Interviewer: What is the target, and where does the binder sit?

Designer: It is a PAS fold-3 domain-containing protein from Candidatus Chloroploca, possibly just one domain of it. The site spans a helical surface and neighbouring loops and strands, which a 70-residue minibinder meets with its second and third helices. All structures and binding effects here are computed predictions, not experimental measurements.

Interviewer: The target sequence is: MHFVMTQHLPTTPDTDSRSQLRATINLSGSIVSLDGAWHQQLGWPAEGLLDTIFVTHVYPDDLEHVISAIHLAVSNEQPVRFRCRYSHYNNSYLPINWQAHFKLDTLYIELIGLLAR

The starting binder is: MEELKEELERLLEEAESGEATEEQLDEIWAVYLRVFVRAVRMARRGEPVNWPEVFEMQRRYFELWIRARQ

Structure prediction before any mutation:
Amino acid sequence: MHFVMTQHLPTTPDTDSRSQLRATINLSGSIVSLDGAWHQQLGWPAEGLLDTIFVTHVYPDDLEHVISAIHLAVSNEQPVRFRCRYSHYNNSYLPINWQAHFKLDTLYIELIGLLAR
Amino acid sequence: MEELKEELERLLEEAESGEATEEQLDEIWAVYLRVFVRAVRMARRGEPVNWPEVFEMQRRYFELWIRARQ
Repeated sequence: MHFVMTQHLPTTPDTDSRSQLRATINLSGSIVSLDGAWHQQLGWPAEGLLDTIFVTHVYPDDLEHVISAIHLAVSNEQPVRFRCRYSHYNNSYLPINWQAHFKLDTLYIELIGLLAR
Repeated sequence: MEELKEELERLLEEAESGEATEEQLDEIWAVYLRVFVRAVRMARRGEPVNWPEVFEMQRRYFELWIRARQ
């Protein structure tokens, strides 16, 4: 279940917001807003992912631990890190390191992702 | 799949009718996860999936969970 703890990458110093993937999802898991480098990193056109379900773009073998991480983010009220292969617009998959943070005041889950290095 | 969805519906209705216990919520999530993973596998095989229904069950679970924290 614990995907994020020791995912080994070389140094990950690049927290530059220009390379981030940012998404906000509602409790149904639907993407209500996107920001950041979705086109540059994963090839998605600006509206290509809006109103789709975030986890349906996850590589199938990663689905269980991703859904579990999102569940934990909601139930534990703490940011949760996880890693999954996520779909590029060309139907390939790239590994992304994610942080999910549930916001009780809006009932949205904020997701920040970086390509895994 | 239909048996899993029927079980999940029963669990959700039962929890919604009163104050859901932590044990009920854990069970609902476990069954929901199985429903969701099977739905994705069905879609990969080209079988039709009622995605609105699947996502509505997820929303109902989270509403129960949030309610239980109050």

What happens with R to W at binder position 69?

Designer: R69, on helix 3, forms a salt bridge with target E77. The swap is predicted to be harmful, so the starting design remains our baseline, the best so far. The tryptophan cannot be placed reliably, but a bulky ring probably suits this spot less than a flexible, charged chain.

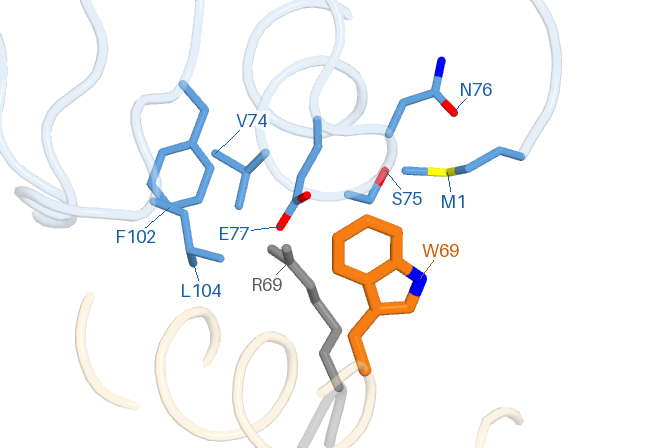
R to W at position 69 near target S75, N76 and E77, with the old side chain gray, the new one orange and target residues blue. Throughout, dashed lines are the polar contacts of just the one model drawn; the text counts only contacts that most of the models share.

Interviewer: And R to W at position 44?

Designer: R44, on helix 2, rests against target P60. This is a predicted gain, and W44 joins the baseline. It touches the same proline, whose ring may pack better against a broad aromatic face.

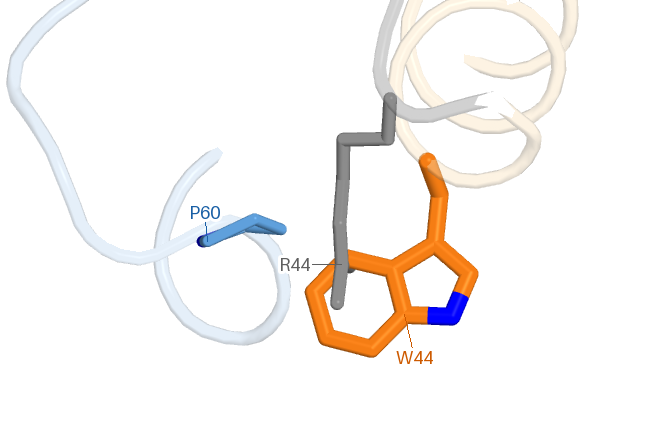
R to W at position 44, beside target P60.

Interviewer: What about R to L at position 59, Y to F at 61 and I to L at 66 together?

Designer: All are on helix 3. R59 touches target L27 and S28, Y61 packs and hydrogen-bonds with target H71, and I66 meets target F102. The combination is predicted to be strongly deleterious and is dropped. The new side chains have no dependable placement. Losing the tyrosine hydroxyl could matter, but this design cannot single out a cause.

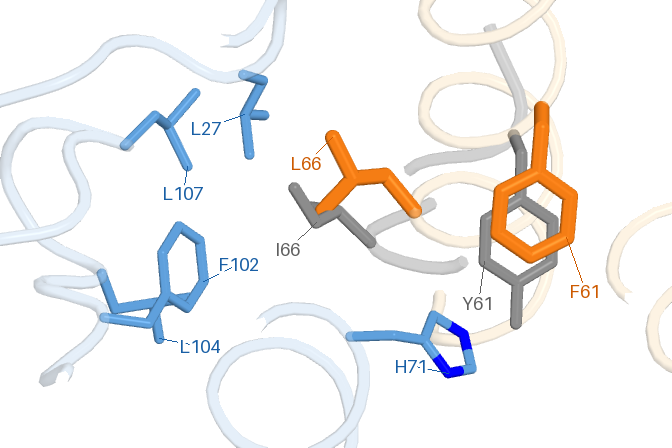
I to L at position 66 and Y to F at 61, with target L27, H71 and F102.

Interviewer: How does F to H at position 55 fare?

Designer: F55, on helix 3, lies against target I53 and V55. The result is a large predicted loss, so phenylalanine stays. Histidine's placement is uncertain; it may give up hydrophobic contact without reaching a hydrogen-bond partner.

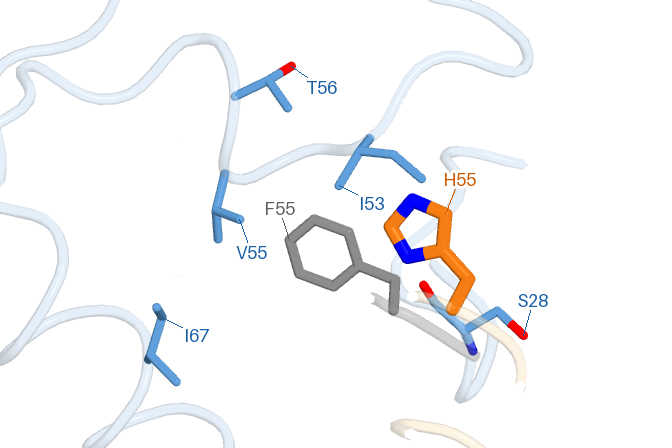
F to H at position 55, near target S28, I53 and V55.

Interviewer: And L to F at position 33?

Designer: In this baseline, L33 on helix 2 has no consistent contact with the target. The swap is predicted to be beneficial and carries forward. F33 reaches target E64 and I67, suggesting that the larger side chain closes a gap.

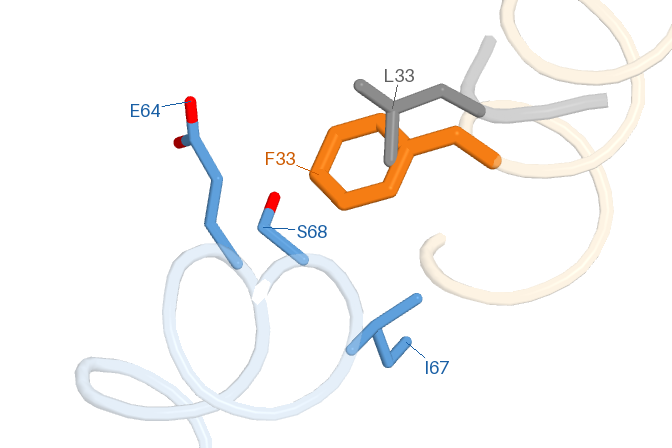
L to F at position 33, with target E64, I67 and S68.

Interviewer: What does R to I at position 69 do?

Designer: R69 still packs against target E77 and pairs with its charge. Isoleucine is predicted to be deleterious, and arginine remains. I69 keeps touching E77 but offers neither charge nor a side-chain hydrogen bond, so packing alone seems insufficient here.

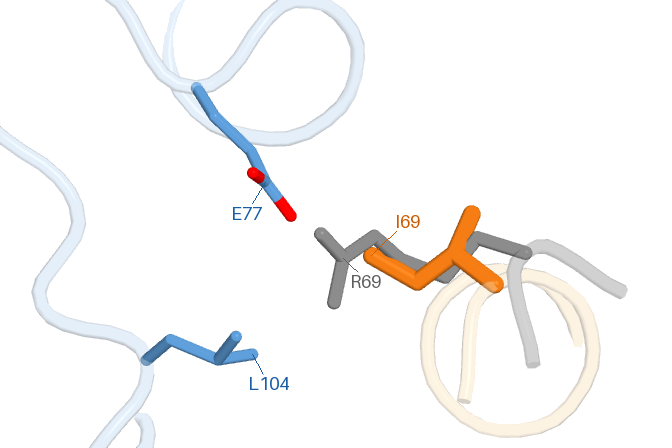
R to I at position 69, near target E77 and L104.

Interviewer: What about F to Q at position 55?

Designer: F55 now touches target S28 and I53. This brings a large predicted gain and becomes the baseline. Q55 keeps both contacts and hydrogen-bonds to target S30 and the S28 backbone. Its flexible amide probably reaches partners that histidine's rigid ring cannot. Elsewhere, binder W29 picks up target S68, binder V40 meets target T56, and binder R41 forms a salt bridge with target E64.

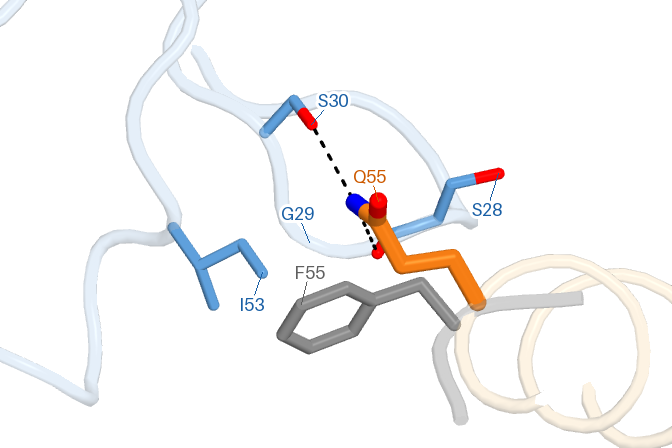
F to Q at position 55, with target S28, S30 and I53.

Interviewer: And W to S at position 29?

Designer: W29, on helix 2, covers target I67, S68 and H71. Serine is predicted to be harmful and is not kept. It only grazes H71, so lost coverage is the likely cost. Binder I66 gains target L27 and V74, but binder W44 loses its contacts with target T56 and L63.

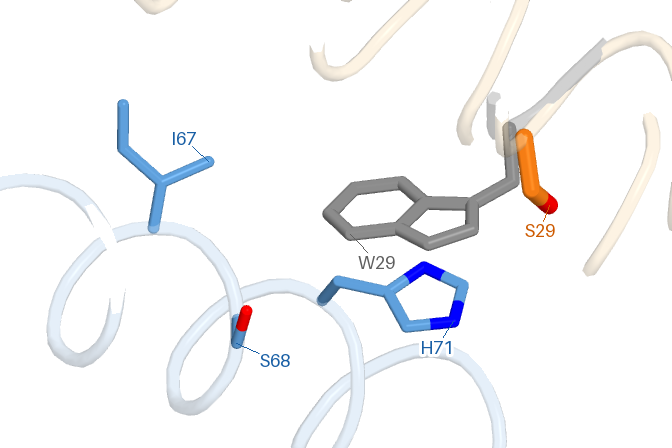
W to S at position 29, facing target I67, S68 and H71.

Interviewer: How about R to K at position 69?

Designer: Here R69 hydrogen-bonds to target N76 and the S75 backbone while touching E77. The swap is predicted to be neutral, leaving the baseline as it is. Lysine preserves the S75 bond and the E77 contact. Unlike tryptophan or isoleucine, it is a long, positive hydrogen-bond donor, which may be what this position needs.

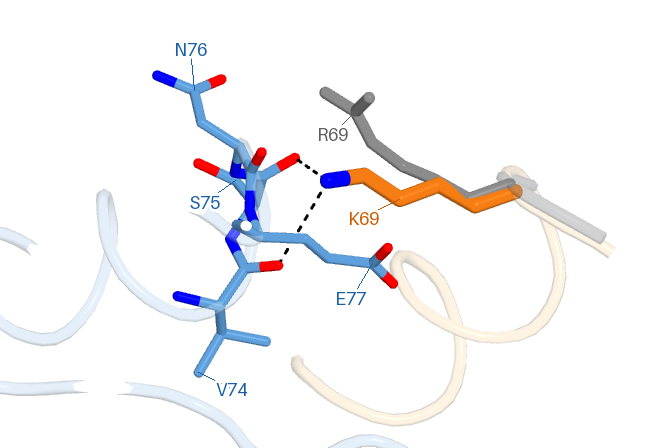
R to K at position 69, beside target S75, N76 and E77.

Interviewer: What follows from Q to R at position 55?

Designer: Q55 hydrogen-bonds with target S28 and S30 and leans on I53. Arginine is predicted to be very harmful, so glutamine stays. R55 still contacts all three and adds a bond to the target's D51 backbone, while binder F36 gains target I53. Those contacts do not explain the loss, though extra length or charge might be poorly accommodated.

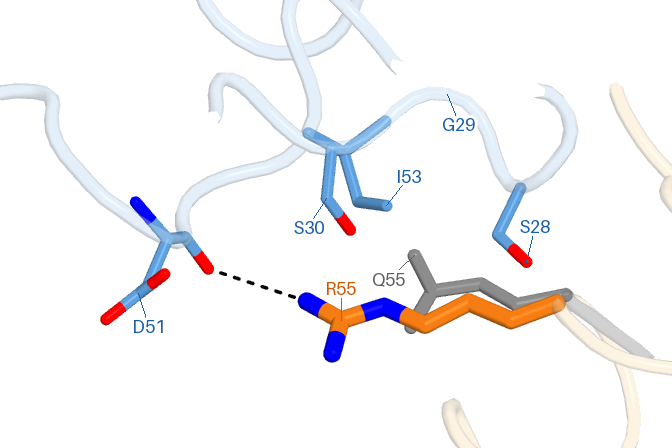
Q to R at position 55, with target S28, S30, D51 and I53.

Interviewer: What about combining M to L at position 57, Q to S at 58 and W to L at 65?

Designer: On helix 3, M57 has no regular target partner. Q58 touches target S28 and bonds to the backbone of L27 and S28, while W65 lies against target H71 and S75. Together the swaps are predicted to be helpful, and all three enter the baseline.

L57 still lacks a partner, S58 keeps the L27 bond, and L65 keeps S75. Binder Q55 adds a backbone hydrogen bond to target S28, binder F36 trades target I67 for I53, and target L27 gains binder I66 while losing R59. Smaller side chains may let the helix settle differently, but no single swap can take the credit.

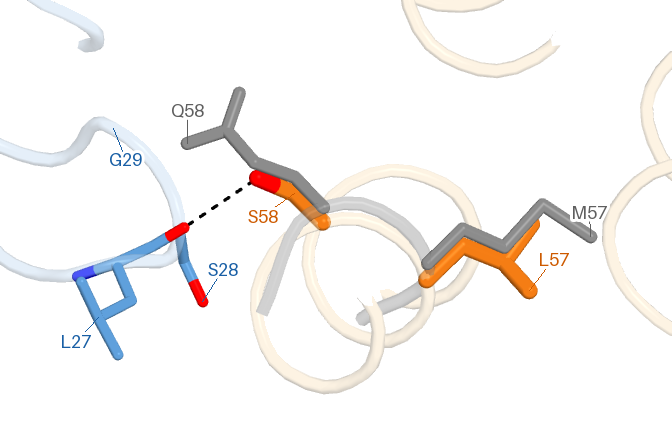
Q to S at position 58 and M to L at 57, with target L27, S28 and G29.

Interviewer: And V to K at position 40?

Designer: V40, on helix 2, nestles against target T56 and L63. The design shows a large predicted loss and is set aside. Lysine's position is unresolved, but a long, charged chain probably fits poorly where a compact hydrophobic one sits.

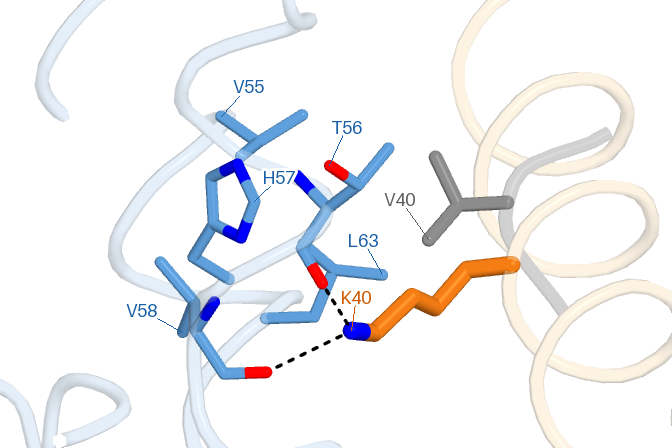
V to K at position 40, near target V55, T56 and L63.

Interviewer: What does E to Y at position 63 do?

Designer: E63, on helix 3, only brushes target L27. Tyrosine is predicted to be harmless, without enough advantage to be kept. Y63 packs against L27 and binder R59 bonds to target S28, but binder I66 loses L27 and binder R69 loses its packing on target S75. These changes may cancel out.

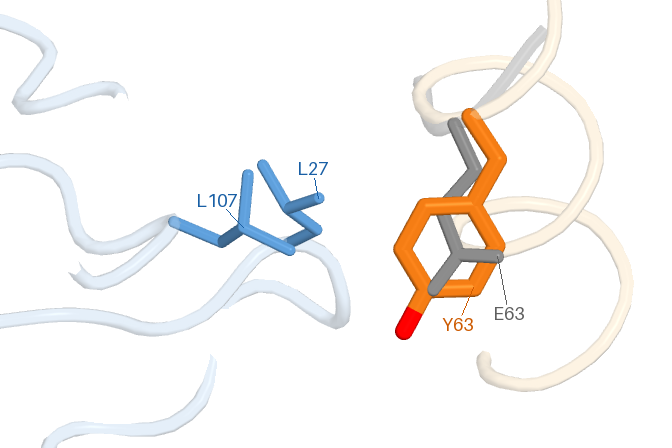
E to Y at position 63, with target L27 and L107.

Interviewer: How does W to Y at position 29 fare?

Designer: W29 spans target I67, S68 and H71. Little change is predicted, and tryptophan stays. Y29 gives up I67, keeps H71 and hydrogen-bonds to S68. Farther off, binder R69 exchanges packing for a hydrogen bond at target S75, and binder Q70 bonds to target E77. Given the serine result, an aromatic ring seems to be the useful feature.

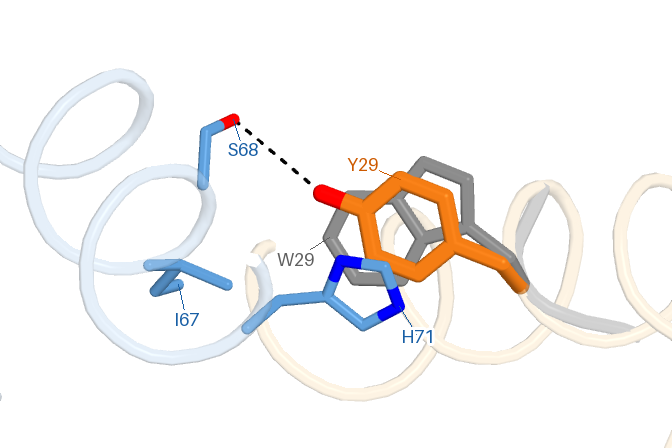
W to Y at position 29, facing target I67, S68 and H71.

Interviewer: And I to L at position 66 alone?

Designer: I66 sits against target L27, V74 and F102. Leucine is predicted to be neutral, so the baseline holds. It retains V74 and F102, apparently enough hydrophobic contact. This suggests that the earlier triple swap containing it suffers more from the changes at 59 or 61, although the surrounding design differs.

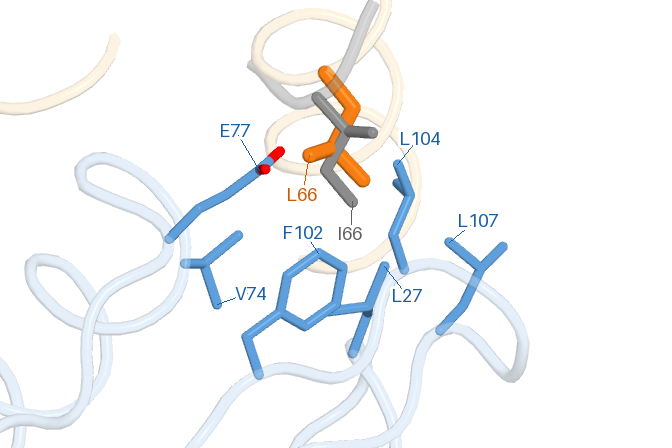
I to L at position 66, among target L27, V74 and F102.

Interviewer: What about R to V at position 41?

Designer: R41, on helix 2, makes a salt bridge with target E64. There is no clear predicted gain or loss, and arginine is retained. V41 just skims target L63, and binder R69 stops packing against target S75. The bridge seems dispensable, perhaps because water competes for both charges.

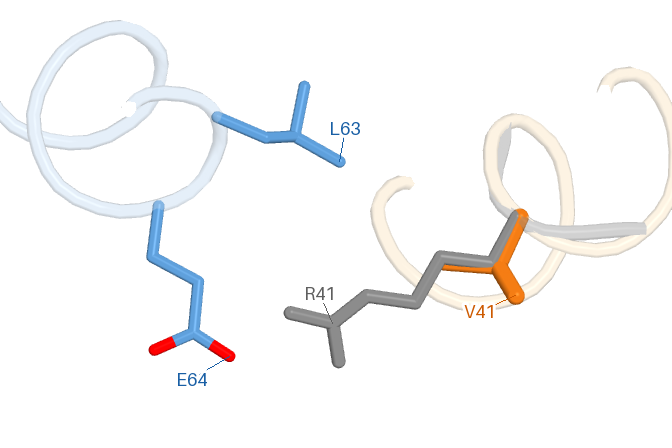
R to V at position 41, near target L63 and E64.

Interviewer: And F to L at position 36?

Designer: F36, on helix 2, contacts target I53 and V55. The swap is predicted to be harmless but is not carried forward. L36 meets target I67 instead, and binder V37 loses target E64. One hydrophobic contact plausibly substitutes for another.

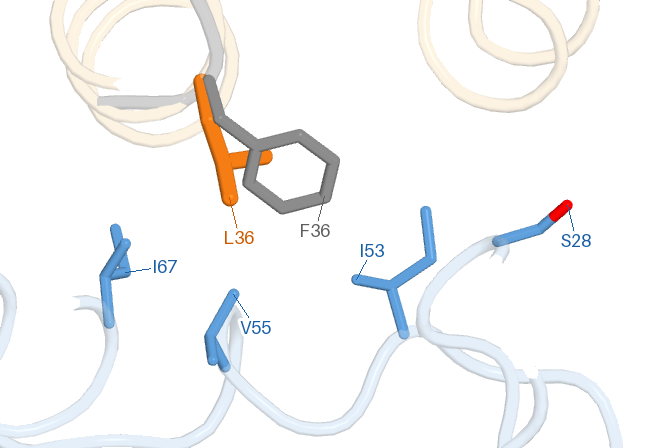
F to L at position 36, with target I53, V55 and I67.

Interviewer: Which design comes out best overall?

Designer: The one carrying F33, W44, Q55, L57, S58 and L65. It represents a large predicted gain over the start, with a confidently modelled interface.

Its sequence is: MEELKEELERLLEEAESGEATEEQLDEIWAVYFRVFVRAVRMAWRGEPVNWPEVQELSRRYFELLIRARQ

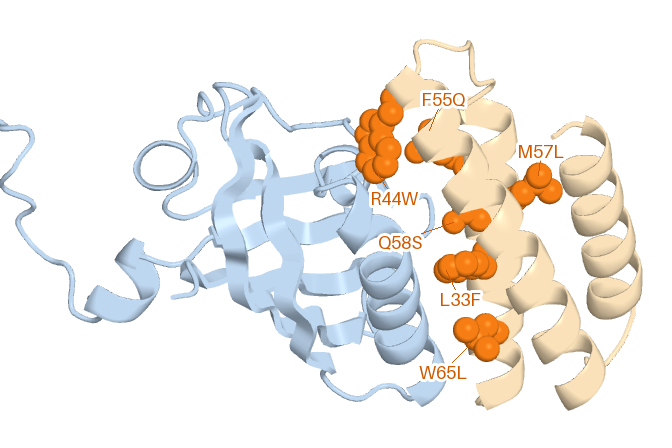
The whole final complex, with the target pale blue, the binder pale orange and side chains that differ from the start as orange spheres.

Interviewer: So what does this target want from a binder?

Designer: On binder helix 2, the predictions favor aromatic rings at 29, 33 and 44, covering the target from H71 and I67 to P60. Between them, they favor a hydrophobic residue at 36 and compact valine at 40.

On helix 3, they favor glutamine at 55, bonding to target S28 and S30, and arginine or lysine at 69, near target S75. L57, S58 and L65 are supported only as a group. Either isoleucine or leucine serves at 66, against target V74 and F102. Binder Y61 and F62 both meet target H71 in the model, though neither is varied alone. Positions 41 and 63 appear tolerant.

The predictions argue against lysine at 40, histidine or arginine at 55, serine at 29, hydrophobic replacements at 69, and the combination of L59, F61 and L66.